# Antibody variants against an NlpE-like protein

A phenylalanine sits in a loop between two glutamates, an oily ring with an acid on either side. It marks the site considered here on the target, an NlpE-like protein from Hymenobacteraceae. The binder is an antibody Fv.

Target sequence: MKYRLLTILLPLFLFSCNESKEFKKTKEESNKYISVEIDTLLENPSRFDGKYIEVSGILLYEFENVGLYKTRADANRKDSKNALWTDFEERLLPEEELEKLKNKKVIVRGQVNSESKGHLMQFAGTLEKVDYLKY

Starting design: VH: QVQLVQSGAEVKKPGASVKVSCKASGYTFTDYLINWVRQAPGQGLEWMGWINLRNGITDYAQKVQGRVTMTADTSTSTAYMDLRSLRSDDTAVYYCARGGLSESSAEMEVWGQGTTVTVSS VL: DIVMTQTPLSLSVTPGQPASISCKSSQSLVFNGVFTFLMWYLQKPGQPPQLLIYELSKRVSGVPDRFSGSGSGTDFTLKISRVEAEDVGIYYCMQSFSLSFTFGQGTKVEIK

Predicted structure:
């Protein structure tokens, strides 16, 4: 008596959820934003003071710690010397989305204010008027 | 256990200086701020300033600007508040308080026991 | 400096009755429409101040749930649903929105 080997149905592993999300306050001309590496920005924020920039980093969004961090290790340690205080435009980020953004690598656009070091002056500088986030 | 232990009571004459110490234990001293708050007899709380121990930056209340210096010794985990040119209205209990950057922290969540400074002629 | 104004400055409460303390700031304490930089402290007789409420409405661990904080950008309220003898002391609101922190004048709560 021979057993027939049952053909195994291939389980479809869902690798979806890689979908990026984009939040923007208004449709603005992206050409006013200069793309800057976060390492370059953190080395001397005053070089970019008043400039409109686009930059990537690791986002923390917590009470007293809303910052764009250079590395995930810096974010995990809350090493704010390697971060920029990030002042989002009002209503850019729905409150329910904020938990999903914790420790995510994001792209943001904002204006550099190197004289503002954020809450308790713990950051390297500030990105203000942040009106764009993508991940 | 997180603790802040302050130096003992001081009696000073007008024009003198006082330096109050605040020894921290039970946490990473350089990851937080130390605030200084005073309370004159029968009065409310008055914030005097903070020192950010991560970077050494200070911020002082306008009323004491120019007369106060806040420092720390990281090797002993001790913060200091030096108040100069003392006047009788500087008579108060002086508190240190930790606040800032921990996951559960809010400003001034842990307080020292207080140091009574009496300024009298 | 941000001015913090408390009312009333003194409150006498029958045990088991509610108490309500108002605090008003001279400017909004809200960051990004999400975070409110307001705290409440209690100073019991002969003790240092202790933190009760942070971020507008969040109770510190060990604070009884009869304490609640609420408010808007400039108008804040601390409520004690049933005042107990251990709640006696002076209550302060405090803002950490600016670099220069400020306290309200304090509200003394007593038992009748």
């Amino acid at each position: 008596m021979k057993y027939r080997l049952l053909t195994i149905l291939l389980p479809l592993f869902l690798f979806s959820c890689n979908e990026s999300k984009e939040f923007k306050k208004t449709k603005e001309e992206s050409n006013k934003y200069i793309s800057v590496e976060i390492d370059t920005l953190l080395e001397n924020p005053s070089r970019f003071d008043g400039k409109y920039i686009e930059v990537s980093g690791i986002l923390l969004y917590e009470f007293e710690n809303v910052g764009l961090y250079k590395t995930r290790a810096d974010a995990n340690r809350k090493d704010s010397k390697n971060a920029l205080w990030t002042d989002f435009e009002e209503r850019l980020l729905p409150e329910e989305e904020l938990e999903k953004l914790k420790n995510k690598k994001v792209i943001v656009r904002g204006q550099v204010n190197s004289e503002s070091k954020g809450h308790l002056m713990q950051f390297a500088g500030t990105l203000e008027k942040v009106d764009y986030l993508k991940y | 256990q997180v603790q802040l232990v302050q130096s003992g009571a001081e009696v000073k004459k007008p024009g003198a200086s006082v330096k109050v110490s605040c020894k921290a234990s039970g946490y990473t001293f350089t990851d937080y701020l130390i605030n200084w708050v005073r309370q004159a007899p029968g009065q409310g709380l008055e914030w005097m300033g903070w020192i950010n121990l991560r970077n050494g930056i200070t911020d002082y209340a306008q009323k004491v600007q120019g007369r106060v210096t806040m420092t720390a010794d990281t090797s002993t985990s001790t913060a200091y508040m030096d108040l100069r040119s003392l006047r009788s209205d500087d008579t108060a209990v002086y508190y240190c308080a930790r606040g800032g950057l921990s996951e559960s922290s809010a400003e001034m969540e842990v307080w020292g026991q207080g140091t009574t400074v009496t300024v009298s002629s | 400096d941000i001015v913090m104004t408390q009312t009333p400055l003194s409150l006498s409460v029958t045990p088991g009755q509610p108490a309500s303390i108002s605090c008003k700031s001279s400017q909004s304490l809200v960051f990004n429409g999400v975070f409110t930089f307001l705290m409440w402290y209690l100073q019991k007789p002969g003790q240092p101040p202790q933190l009760l409420i942070y971020e507008l409405s969040k109770r510190v661990s060990g604070v009884p749930d009869r304490f609640s904080g609420s408010g808007s950008g400039t108008d804040f309220t601390l409520k004690i649903s049933r005042v107990e003898a251990e709640d006696v002391g002076i209550y302060y609101c405090m803002q950490s929105f600016s670099l220069s922190f400020t306290f309200g004048q304090g509200t003394k709560v007593e038992i009748k």

Numbering is sequential along each chain. All structures and outcomes come from computation, not laboratory measurement. Each step changes the parent, meaning the best design so far.

## Step 1: light-chain F31V

Q: Up, down, or flat: how does light-chain F31V affect predicted binding?

A: Down. In the parent, this CDR-L1 ring rests against target V66 and W85, both in strands, and D87. The variant has no reliable pose, but valine is plausibly too short to cover that largely hydrophobic patch. The parent stays.

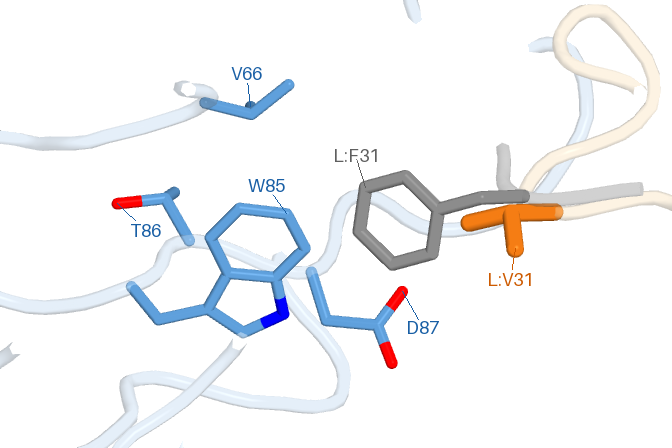
Light-chain F31V is overlaid on the parent's pose, with the old side chain gray, the new one orange, and target V66, W85, T86 and D87 blue. Each close-up shows one of several predicted models, with close polar atoms joined by dashes; the text counts only contacts that most of the models share.

## Step 2: heavy-chain N52R, light-chain S96E

Q: Is heavy-chain N52R with light-chain S96E a predicted upgrade?

A: No, a downgrade. Heavy-chain N52 in CDR-H2 hydrogen-bonds to the backbone of target L120, while light-chain S96 in CDR-L3 grazes target E64 and H119. The variant cannot be placed confidently. Arginine may be too long to keep the bond, and glutamate may repel target E64, but neither is tested alone. Both are dropped.

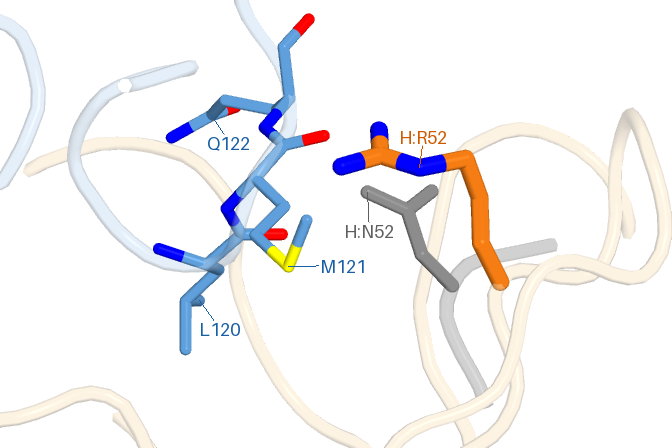
Heavy-chain N52R is overlaid on the parent's pose beside target L120, M121 and Q122.

## Step 3: heavy-chain W50F/G100K, light-chain F35N

Q: Should heavy-chain W50F/G100K with light-chain F35N count as a gain-of-binding variant?

A: No, it is predicted to lose binding. Heavy-chain W50 lies against target L120 and M121, heavy-chain G100 skims target E64 and L120, and light-chain F35 covers target Y61, E62, F63 and V66. The variant's pose is uncertain. Lost aromatic surface or crowding by lysine could be responsible. The parent stays.

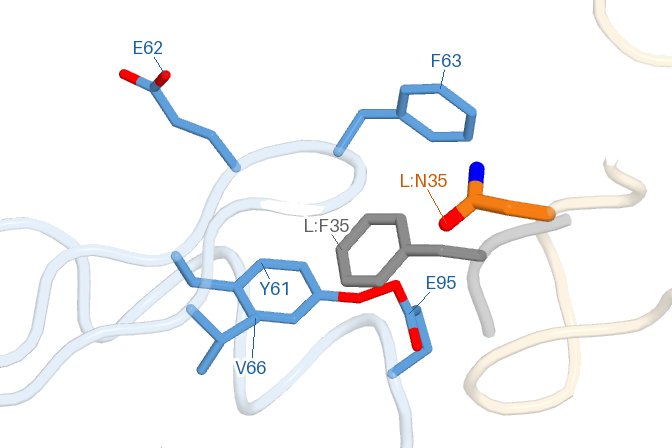
Light-chain F35N is shown with target Y61, E62, F63, V66 and E95.

## Step 4: light-chain L99N

Q: Does light-chain L99N affect how the antibody binds?

A: It seems to: predicted binding improves greatly. The CDR-L3 leucine lies against target L120 and M121. Asparagine keeps the M121 contact and hydrogen-bonds to the target backbone at G118 and L120. Heavy-chain D59 also gains contact with target M121.

A loop with oily side chains still has a polar backbone, which an amide can satisfy and leucine cannot. That probably explains the gain. This variant becomes the parent.

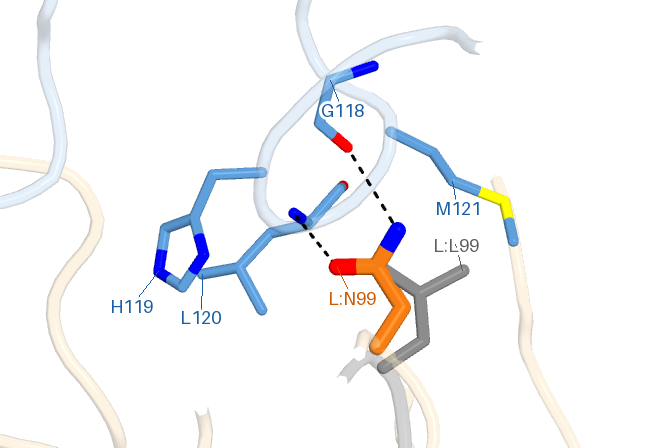
Light-chain L99N is shown with target G118, H119, L120 and M121.

## Step 5: heavy-chain L101G, light-chain F31Y/N99L

Q: Is predicted binding up, down, or flat with heavy-chain L101G and light-chain F31Y/N99L?

A: Far down, with no dependable pose. Glycine removes a CDR-H3 side chain that now meets target L120. Tyrosine adds a hydroxyl to the ring lying on target V66, W85 and D87, and leucine gives up the asparagine's backbone bonds. Step 4 makes that reversal a likely contributor, while the others' effects remain unknown. None is kept.

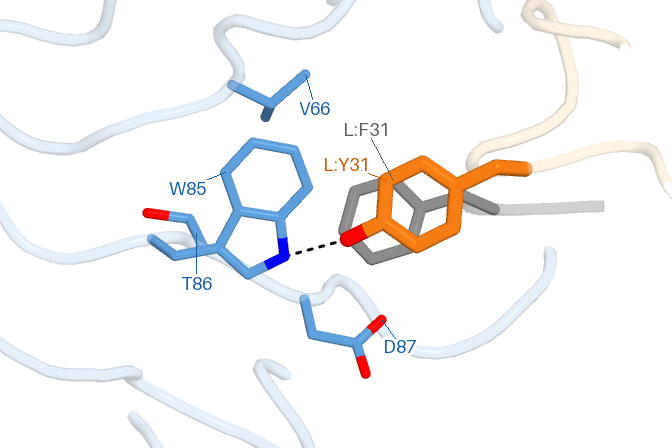
Light-chain F31Y is shown with target V66, W85, T86 and D87.

## Step 6: heavy-chain L101Y/S102G/S105M

Q: Is heavy-chain L101Y/S102G/S105M an upgrade?

A: Yes, a predicted upgrade. All three lie in CDR-H3. Position 101 trades contact with target L120 for Q122. Position 102, previously without a steady partner, brushes target K78. Position 105 goes from grazing target F63 and E64 to packing against F63. Methionine's flexible, nonpolar chain suits an aromatic neighbour, but the credit cannot be divided. All three carry forward.

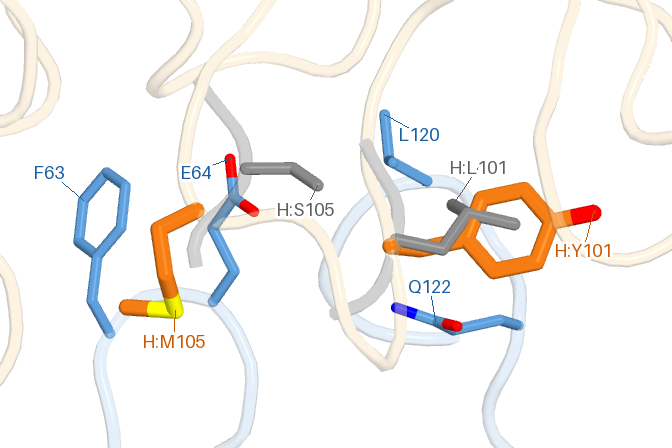
Heavy-chain L101Y/S105M is shown with target F63, E64, L120 and Q122.

## Step 7: light-chain F31N/V34L

Q: Should light-chain F31N/V34L be considered a gain-of-binding variant?

A: No, predicted binding falls sharply. In the parent, light-chain F31 covers target V66, W85 and D87, and light-chain V34 meets target Y61 and the helix residue L98. Neither replacement holds a consistent contact, and the antibody shifts position. Losing the ring is a likely cause, given step 1, though leucine may contribute. The parent stays.

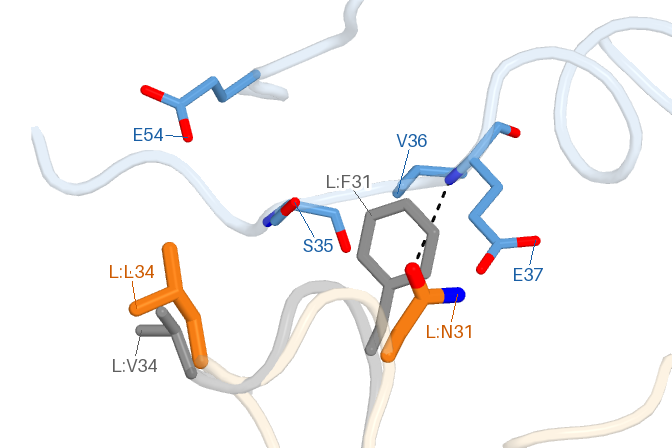
Light-chain F31N/V34L is shown with target S35, V36, E37 and E54, the parent overlaid on the variant's pose.

## Step 8: heavy-chain I57L, light-chain N32S

Q: Does heavy-chain I57L with light-chain N32S affect binding?

A: It seems to: modelled binding improves. Heavy-chain position 57, in CDR-H2, touches target M121 either way. Light-chain N32 lies against target F88 and bonds to its backbone, whereas serine only skims target Y61, T86, D87 and F88. Light-chain N99 also loses contact with target M121. These contacts do not explain the gain. Both changes carry forward.

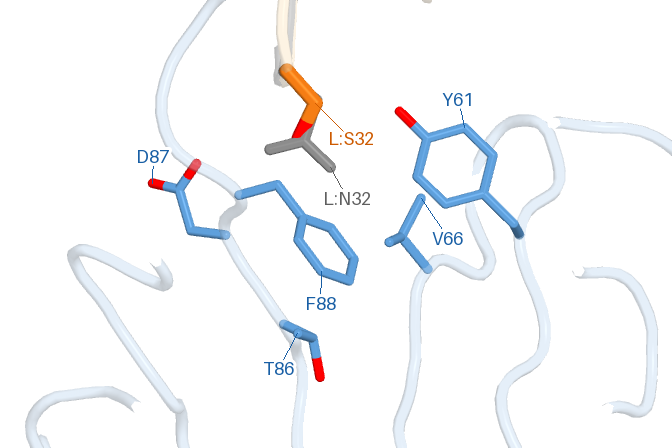
Light-chain N32S is shown with target Y61, V66, T86, D87 and F88.

## Step 9: light-chain N99V

Q: Up, down, or flat: where does light-chain N99V take predicted binding?

A: Down. The bonds to the backbone of target G118 and L120 give way to faint contact with G118 and M121, and heavy-chain M105 comes off target L120. Valine is near asparagine in size, so the missing amide probably matters. The parent stays.

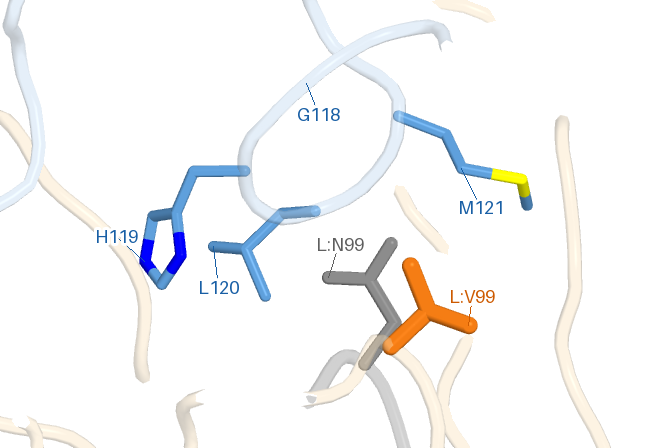
Light-chain N99V is shown with target G118, H119, L120 and M121.

## Step 10: light-chain E55Y

Q: Is light-chain E55Y an upgrade?

A: No, a large predicted downgrade. The CDR-L2 glutamate rests against target F63. Tyrosine keeps that contact and adds both packing and a hydrogen bond with target E64. The contacts leave the loss unexplained, a reminder that more of them need not mean a better design. Glutamate stays.

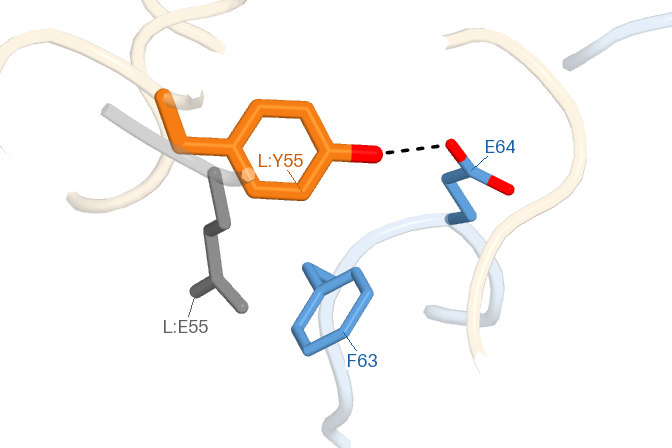
Light-chain E55Y is shown with target F63 and E64.

## Step 11: heavy-chain L33P/M105S, light-chain N99A

Q: Is heavy-chain L33P/M105S with light-chain N99A a gain-of-binding variant?

A: No, it is expected to lose binding. In CDR-H1, proline gives up leucine's contact with target L120. Heavy-chain M105 now lies against target L120 and bonds through its own backbone to target E64, while serine only grazes both. Alanine at light-chain 99 loses the bonds to the target backbone.

Elsewhere, light-chain Y54 gains target F63 and heavy-chain L57 loses target M121. A looser hold around target L120 plausibly explains the result, without singling out one change. None is kept.

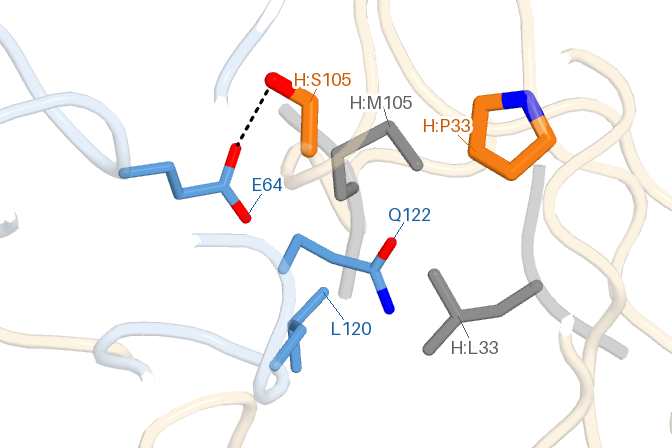
Heavy-chain L33P/M105S is shown with target E64, L120 and Q122.

## Step 12: heavy-chain M105S, light-chain S32N/F97H

Q: Does heavy-chain M105S with light-chain S32N/F97H affect binding?

A: It seems to: predicted binding weakens. Heavy-chain position 105 loses target E64 and L120, and the backbone of heavy-chain A106 loses its bond to target E64. Light-chain N32 recovers its packing and backbone bond with target F88, while light-chain position 97 has no lasting contact either way. Heavy-chain R54 gains a bond to target S80, and heavy-chain Y101 meets target Q122.

The CDR-H3 losses may outweigh these gains, but no change is isolated. The parent stays.

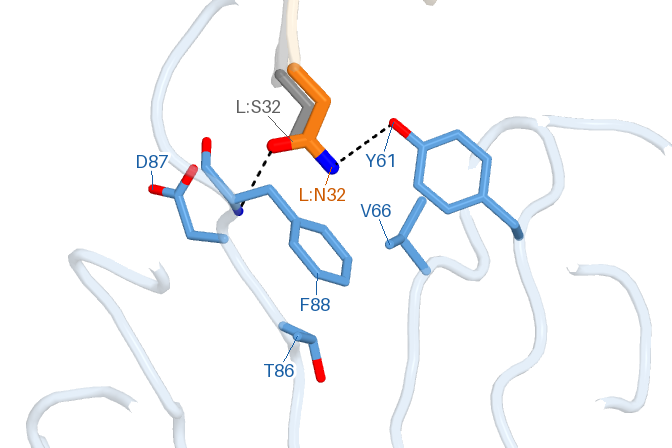
Light-chain S32N is shown with target Y61, V66, T86, D87 and F88.

## Step 13: light-chain N99S

Q: Is predicted binding up, down, or flat with light-chain N99S?

A: Far down. Asparagine bonds to the backbone of target G118 and L120, but serine finds no steady partner. Polarity alone appears insufficient. Since leucine and valine also trail asparagine, this position probably needs both the amide's reach and its hydrogen bonding. Asparagine stays.

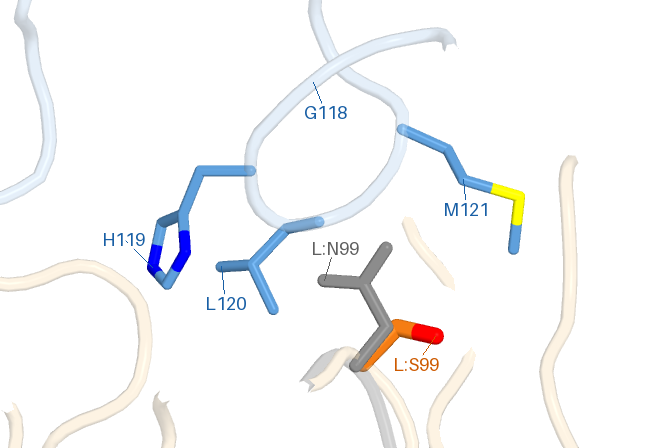
Light-chain N99S is shown with target G118, H119, L120 and M121.

## Step 14: light-chain F31N/V34Y/E55L

Q: Is light-chain F31N/V34Y/E55L an upgrade?

A: No, a steep predicted downgrade. Position 31 keeps only a slight touch on target W85. Tyrosine at 34 retains target L98, adds E95 and bonds to the target backbone at L93. Leucine at 55 still meets target F63, while heavy-chain M105 loses target L120. The missing ring at 31 is again a suspect, though the other changes may share the blame. The parent stays.

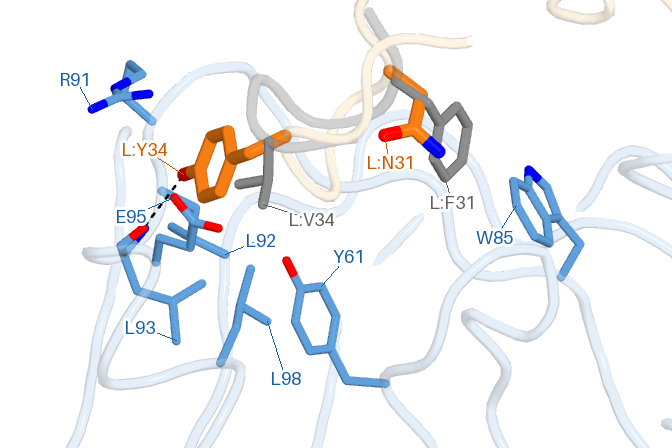
Light-chain F31N/V34Y is shown with target Y61, W85, R91, L92, L93, E95 and L98.

## Step 15: heavy-chain E103W

Q: Should heavy-chain E103W be considered a gain-of-binding variant?

A: No, predicted binding is about the same. This CDR-H3 glutamate forms a salt bridge with target K78 but sits near the like-charged target E62. Tryptophan simply lies against K78. Losing an attraction and a repulsion while adding packing may roughly balance out. The parent stays.

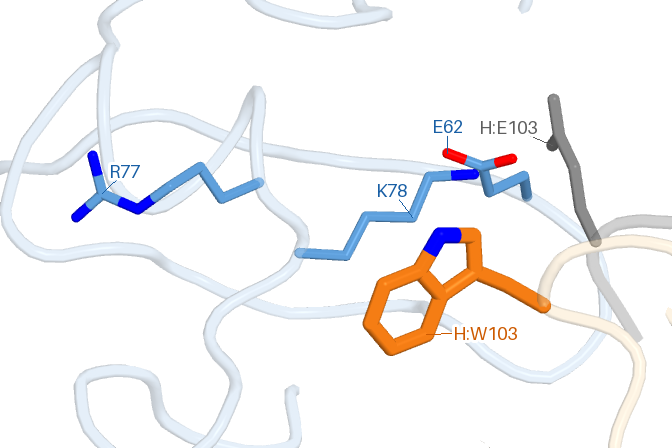
Heavy-chain E103W is shown with target E62, R77 and K78.

## The resulting design

The best design comes from step 8 and carries heavy-chain I57L/L101Y/S102G/S105M and light-chain N32S/L99N. Its predicted binding is far better than the start's, and its interface is modelled with confidence.

Final sequence: VH: QVQLVQSGAEVKKPGASVKVSCKASGYTFTDYLINWVRQAPGQGLEWMGWINLRNGLTDYAQKVQGRVTMTADTSTSTAYMDLRSLRSDDTAVYYCARGGYGESMAEMEVWGQGTTVTVSS VL: DIVMTQTPLSLSVTPGQPASISCKSSQSLVFSGVFTFLMWYLQKPGQPPQLLIYELSKRVSGVPDRFSGSGSGTDFTLKISRVEAEDVGIYYCMQSFSNSFTFGQGTKVEIK

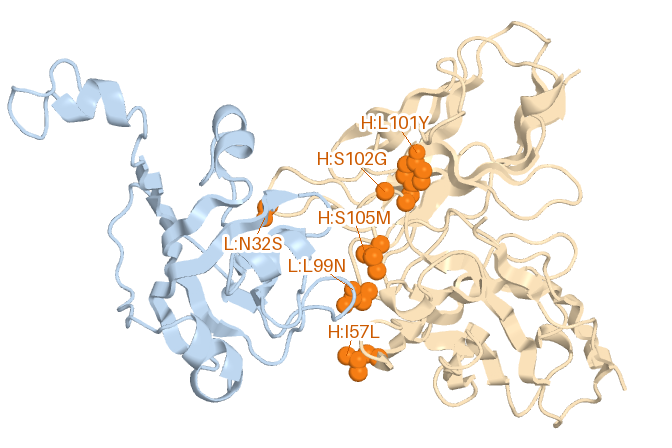
The whole final complex has the target pale blue, the binder pale orange, and side chains that differ from the start as orange spheres.

## What this target wants

At the target loop from G118 to M121, the predictions favor backbone hydrogen bonds surrounded by hydrophobic packing. Asparagine at light-chain 99 has the clearest support, outranking leucine, valine and serine. Heavy-chain N52 and N55 also bond to this backbone, while heavy-chain L33, W50, L57 and M105 and light-chain F101 cover target L120 or M121, though none of these is tested alone.

On target V66 and W85, the predictions favor phenylalanine at light-chain 31. Around target F63, the favored design places the rings of light-chain F35 and F37, keeps light-chain E55, and offers the CDR-H3 backbone to target E64.

The predictions argue against shrinking light-chain F31, removing the amide at light-chain 99, or putting tyrosine at light-chain 55, even though that tyrosine adds contacts.